# Fitting a nanobody to a phosphotransfer protein

Let's begin with a histidine, exposed on the side of a helix. Our target, a histidine-containing phosphotransfer protein from a monocot plant (Liliopsida), belongs to a family that uses this residue to relay phosphoryl groups. Beside it lie a glycine and several serines, and beyond them a hydrophobic patch.

Here is the target: MAATALREQLNGLVNSMFAEGLLDQQFQQLQMLQDGSTPGFVAEVVTLFCEDSERILTELTKLMDQALVDYSKVDAYVHQLKGSSSSVGAQNVKLACIQFRQFCEENNKEGCVRALNVVKHEYYRLRSKFETMLQLESRIQAYENKQQN

And here is our starting nanobody: EVQLVESGGGVVQPGRSLRLSCAASGFDINGYLMHWVRQAPGKGLEWIGNIFSENFILYNPSLKSLVTISRDDSTNTLYLQMNSLRAEDTAIYYCARASEYGIISSPPRSSLAYWGKGTLVTVSS

Predicted structure:
Amino acid sequence: MAATALREQLNGLVNSMFAEGLLDQQFQQLQMLQDGSTPGFVAEVVTLFCEDSERILTELTKLMDQALVDYSKVDAYVHQLKGSSSSVGAQNVKLACIQFRQFCEENNKEGCVRALNVVKHEYYRLRSKFETMLQLESRIQAYENKQQN
Amino acid sequence: EVQLVESGGGVVQPGRSLRLSCAASGFDINGYLMHWVRQAPGKGLEWIGNIFSENFILYNPSLKSLVTISRDDSTNTLYLQMNSLRAEDTAIYYCARASEYGIISSPPRSSLAYWGKGTLVTVSS
Repeated sequence: MAATALREQLNGLVNSMFAEGLLDQQFQQLQMLQDGSTPGFVAEVVTLFCEDSERILTELTKLMDQALVDYSKVDAYVHQLKGSSSSVGAQNVKLACIQFRQFCEENNKEGCVRALNVVKHEYYRLRSKFETMLQLESRIQAYENKQQN
Repeated sequence: EVQLVESGGGVVQPGRSLRLSCAASGFDINGYLMHWVRQAPGKGLEWIGNIFSENFILYNPSLKSLVTISRDDSTNTLYLQMNSLRAEDTAIYYCARASEYGIISSPPRSSLAYWGKGTLVTVSS
């Protein structure tokens, strides 16, 4: 049936995300909390992470466009993104944030601009995969609900 | 050097609320992923939730409607607000700082980085 093919696609996608370093073991912990009584938990966490990340990246872009950069504010936002990335297991975004904070500590504008671009690259690469994952999960759930009717 | 001290436990009646505190020393809690965990008598550890920032707090979905995690960076204190307590919420409550590893290094260790000694909450009429 189509649900079996969708599950194979979902498994392949998630495995590739681990292999590419997009996700680490913390994401597995979130998956383990999702069971039959909590089927939408991972989707909710991923959605919250993406919404929070978009807000933070918008603010970071505004701050880095200033002629005089407020490194204290930049560092605070990067710190927030590092934390949320750690919570969901977004390994490459977390690593990019760590590097970004180093440049903030040095008041290095050119380094911060490059680091922001790396964070954006890793985030949008991850977001694209998450959107596909959520679509596959939604389609699988729709098939399973029809079978129970 | 690193210490976590839970407080605020005690005996409460069913249906009541209780706020637990975790005073941290030796590090700034805003730099780490902080957790609340509990252990009911004769049971294994149950993860309650974690916090890194006021804008990113995750909860165990089975407990989400009953608990709120917050922190006060100026006092370096983590909080757990629990509402509508039931007898099944009787447990030792721990705060913990999990180790940040798995980026470059080997698989996670069996033990977490730092735990408090716990505070007992007994829900009894």

We number each chain sequentially, so the histidine is target H79. Every structure and every change in binding you will meet comes from computation, with nothing measured. Each design is made from the running best and compared with it.

## 1. F52Y/P108T

We start with F52Y/P108T, and it ranks higher than the original nanobody. In CDR2, F52 rests against target H79 and G83; the tyrosine keeps the G83 contact. Position 108, in CDR3, has no lasting contact before or after. The contacts don't explain the predicted gain, but both mutations carry forward.

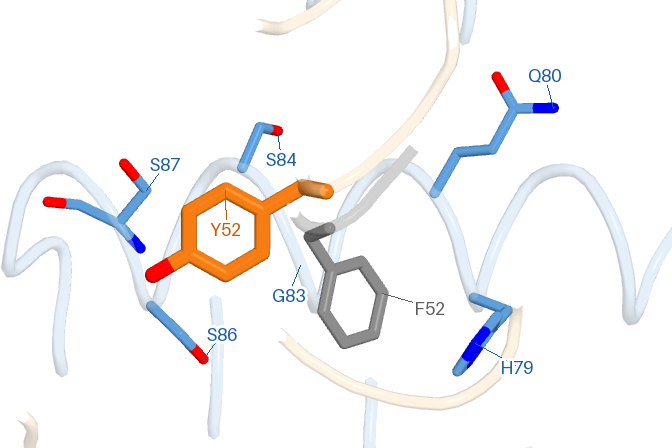
F52Y, with the old side chain gray, the new one orange, and target residues including H79, Q80 and G83 blue. Dashes in these pictures mark polar contacts in a single prediction; the description keeps to bonds found in a majority of the models.

## 2. L58I

L58I is predicted to boost binding, and we keep it. Leucine at this CDR2 position touches target V45, while isoleucine reaches F41 as well. Moving the branch toward the backbone seems to suit this hydrophobic patch. Elsewhere, binder L33 meets target S87, and the backbone of binder G102 hydrogen-bonds to target Q26.

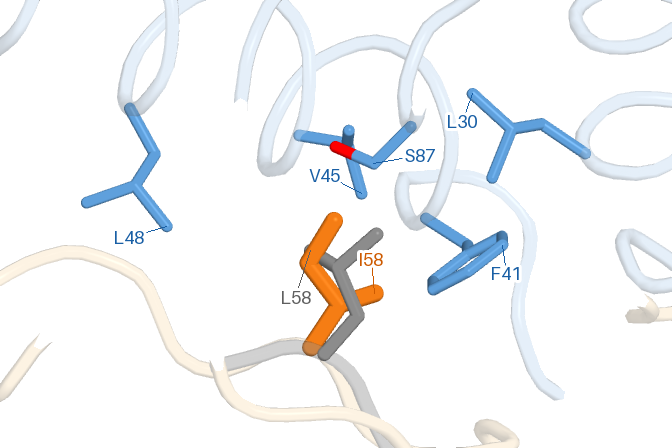
L58I beside target F41, V45 and L48.

## 3. I58L/Y59F

With I58L/Y59F, the design ranks lower, so neither mutation stays. Leucine gives up target F41, and binder L33 loses target S87. Binder residue 59 only grazes F41, with or without its hydroxyl. Undoing the previous mutation is the likelier cause, though Y59F may contribute.

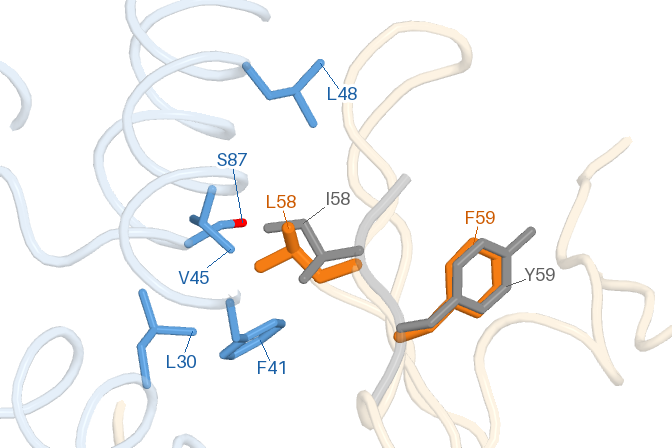
I58L/Y59F near target F41 and V45.

## 4. F56N/Y59R/S105D

Next comes F56N/Y59R/S105D, a large predicted loss. In CDR2, F56 lies against target L48, F49, D52 and S84; asparagine instead hydrogen-bonds to S84, S87 and the G83 backbone. In CDR3, S105 hydrogen-bonds to target Q29 and touches M32 and L33, and aspartate keeps none of this. Binder residue 59 remains peripheral.

The whole nanobody shifts. New hydrogen bonds apparently cannot repay the loss of both footholds, although we can't divide the blame. All three mutations are dropped.

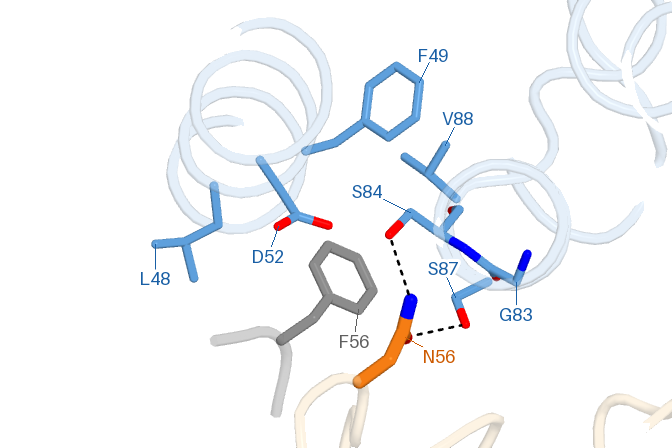
F56N among target L48, F49, G83, S84 and S87.

## 5. N55R/I103V

N55R/I103V ranks higher and becomes the running best. In CDR3, I103 only brushes target Q26, whereas the smaller valine settles against Q29, L30 and L33. In CDR2, the new arginine turns a glancing contact into packing against the target's own R55, despite their shared positive charge. Binder L33 loses target S87. Closer packing at either mutated position could explain the result.

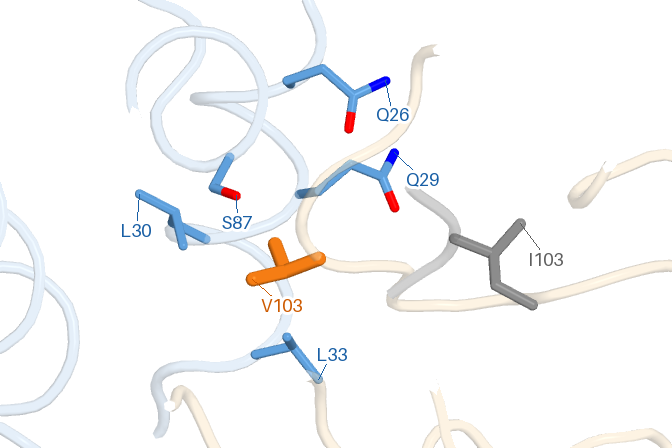
I103V near target Q26, Q29, L30 and L33, with the old binder laid onto the new pose.

## 6. N50H

N50H gives a predicted gain and carries forward. The asparagine in CDR2 has no steady partner on the target, but histidine hydrogen-bonds to target S87. Here the credit belongs to one mutation, probably because the ring reaches a hydroxyl that the shorter amide misses.

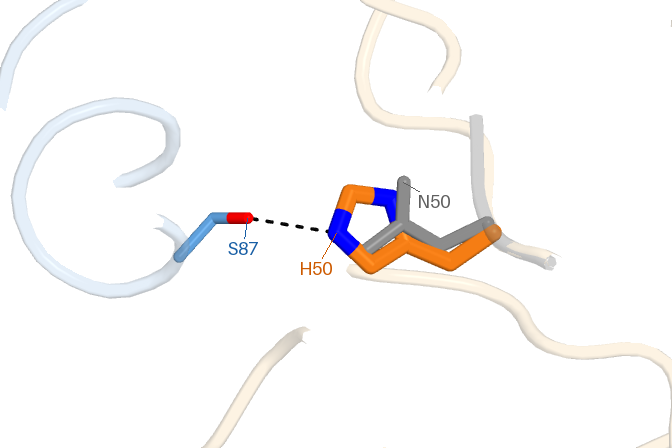
N50H and target S87.

## 7. S105T

S105T is predicted to diminish binding, so serine stays. Threonine preserves the hydrogen bonds to target Q29 and the contact with target L33, but leans on Q29 in place of M32. Perhaps the extra methyl group makes the loop sit less comfortably against this helix.

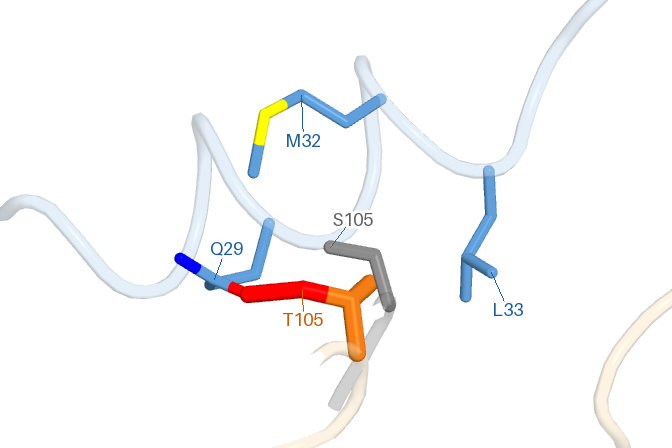
S105T beside target Q29, M32 and L33.

## 8. V103I/S106L

Now take V103I/S106L, which ranks lower and is set aside. Isoleucine withdraws from target Q29, L30 and L33 to the edge of Q26. Binder L106 picks up target M32, but binder S105 loses it. The leucine's new contact may simply be too little to offset the lost packing.

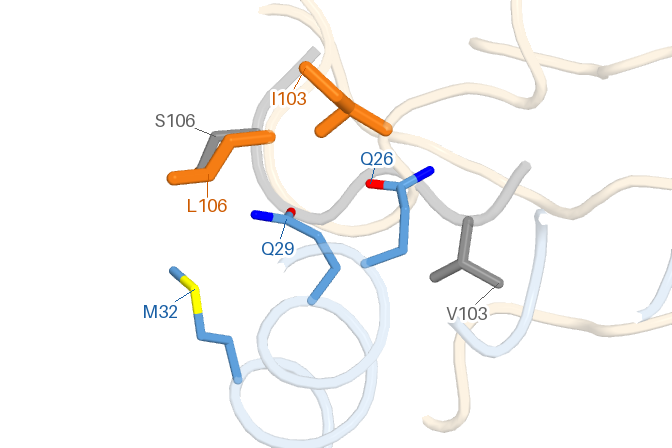
V103I/S106L near target Q26, Q29 and M32, with the old binder superimposed on the new pose.

## 9. H50L/I104N

H50L/I104N ranks far lower, and we keep neither. Beforehand, binder H50 hydrogen-bonds to target S87, and I104 in CDR3 skims target Q29. Afterward, the nanobody cannot be placed reliably, so we have no new contacts to read. Leucine's side chain cannot make that hydrogen bond, which makes it a suspect without clearing I104N.

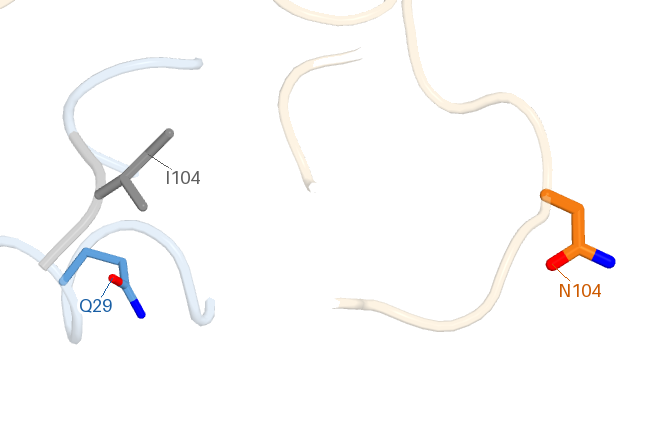
I104N near target Q29, with the variant laid onto the earlier design's pose.

## 10. R55A

For R55A, we get a predicted loss, and arginine remains. Alanine removes the like-charge pairing with target R55, but also the packing, leaving only faint contact with target L48, D52 and R55. The long side chain's contact plausibly outweighs its electrostatic cost.

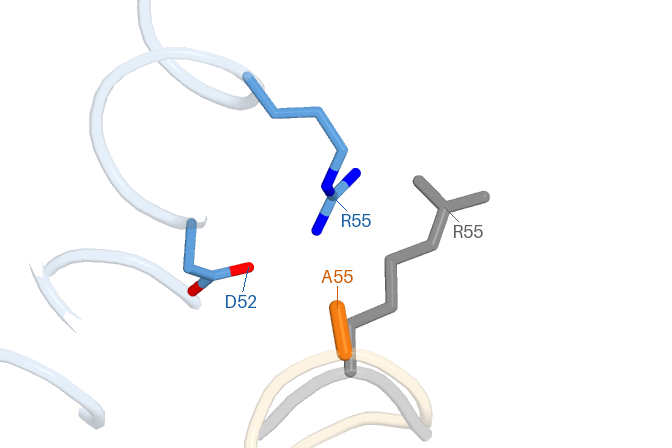
Binder mutation R55A opposite target D52 and R55.

## 11. Y52L/I104V/S105T

Y52L/I104V/S105T is predicted to boost binding, and all three join the running best. By now, binder Y52 hydrogen-bonds to target H79. Leucine surrenders that bonding, keeps target Q80 and G83, and adds S84. Binder V104 stays marginal, while T105 holds target Q29 and L33 but loses M32.

Elsewhere, binder F56 gains contact with target D52, and binder E100 forms a salt bridge with target K82. Since S105T alone ranks lower, it may be a passenger here, but no mutation in this trio can claim the credit.

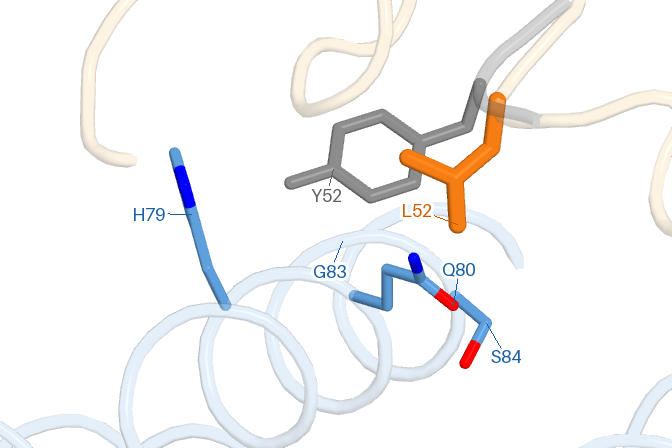
Y52L beside target H79, Q80, G83 and S84.

## 12. R55S/Y101N

R55S/Y101N ranks about level, so the running best stands. Serine largely lets go of target R55. In CDR3, residue 101 trades tyrosine's contact with target I98 for a hydrogen bond to H79 and contact with G83. These changes may offset one another, or each may matter little.

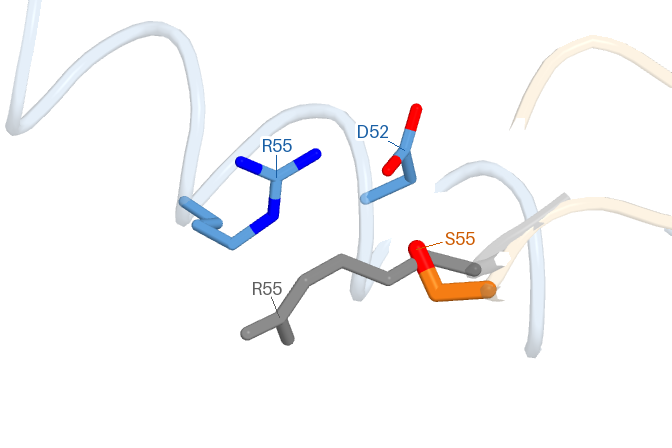
Binder mutation R55S near target D52 and R55.

## 13. Y101K

Y101K leaves predicted binding essentially unchanged and is not adopted. Lysine loses target I98 and finds no stable replacement, which suggests that the tyrosine's contact contributes little.

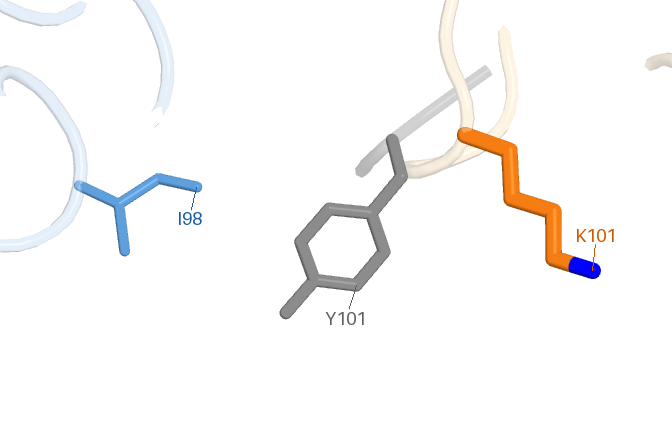
Y101K and target I98.

## 14. S106V

S106V comes out about even, and serine is retained. Both side chains only brush target Q29, so a more hydrophobic residue at this CDR3 position probably has little to bury.

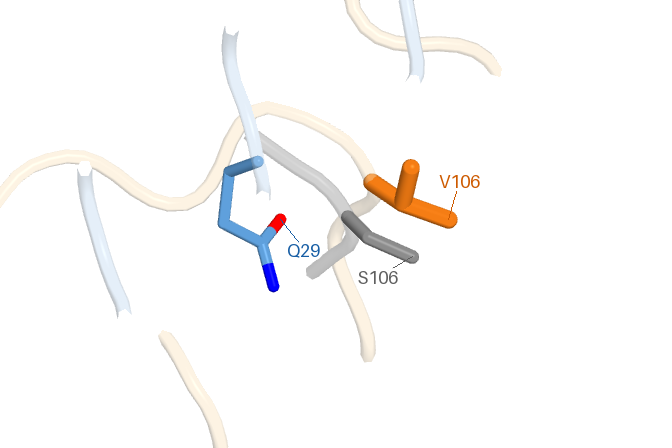
S106V next to target Q29.

## 15. R55N/V103I/T105S

With R55N/V103I/T105S, the ranking hardly moves, and the running best is unchanged. Asparagine still lies against target R55. Binder V103, now touching target Q26, S86 and S87, gives way to an isoleucine that meets Q29 and L30 and hydrogen-bonds through its backbone to Q26. Serine keeps threonine's partners. So isoleucine can pack here too, although the return to serine could be masking a cost.

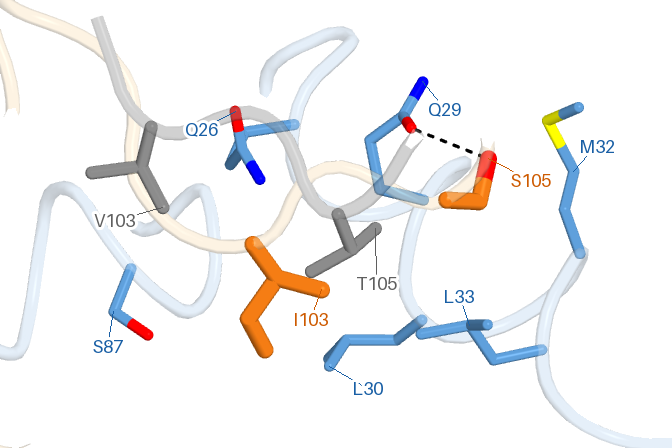
V103I/T105S near target Q26, Q29, L30 and L33, with the old binder overlaid on the new pose.

## What this target wants

Our overall best is design 11, which ranks far higher than the start and has a confidently predicted interface. It carries N50H/F52L/N55R/L58I/I103V/I104V/S105T/P108T.

Here is its sequence: EVQLVESGGGVVQPGRSLRLSCAASGFDINGYLMHWVRQAPGKGLEWIGHILSERFIIYNPSLKSLVTISRDDSTNTLYLQMNSLRAEDTAIYYCARASEYGVVTSPTRSSLAYWGKGTLVTVSS

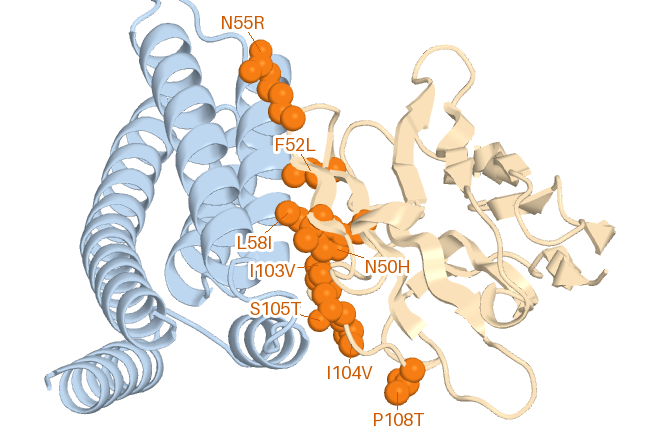
The final complex, with the target pale blue, the binder pale orange, and side chains that differ from the start as orange spheres.

So what should you take away? The predictions favor a largely hydrophobic CDR2: aromatic F56 against target L48 and F49, branched I58 against F41 and V45, and L52 over G83 and S84. Among these they favor a polar H50 that reaches target S87. Single mutations support I58 and H50; the evidence at 52 and 56 comes from combinations.

In CDR3, the favored design pairs E100 with target K82 and keeps a hydrophobic residue packed at 103. A small hydroxyl side chain at 105 bonds to target Q29, with serine preferred in the direct comparison. The framework adds untested support: W47 and P61 on target L33, and K64 paired with target E44.

Binder positions 101 and 106 tolerate some change, and arginine at 55 outranks alanine without appearing essential. The predictions argue most strongly against combinations that replace the ring at 56 while putting a charge at 105, or that remove the hydrogen bond at 50 while making 104 polar.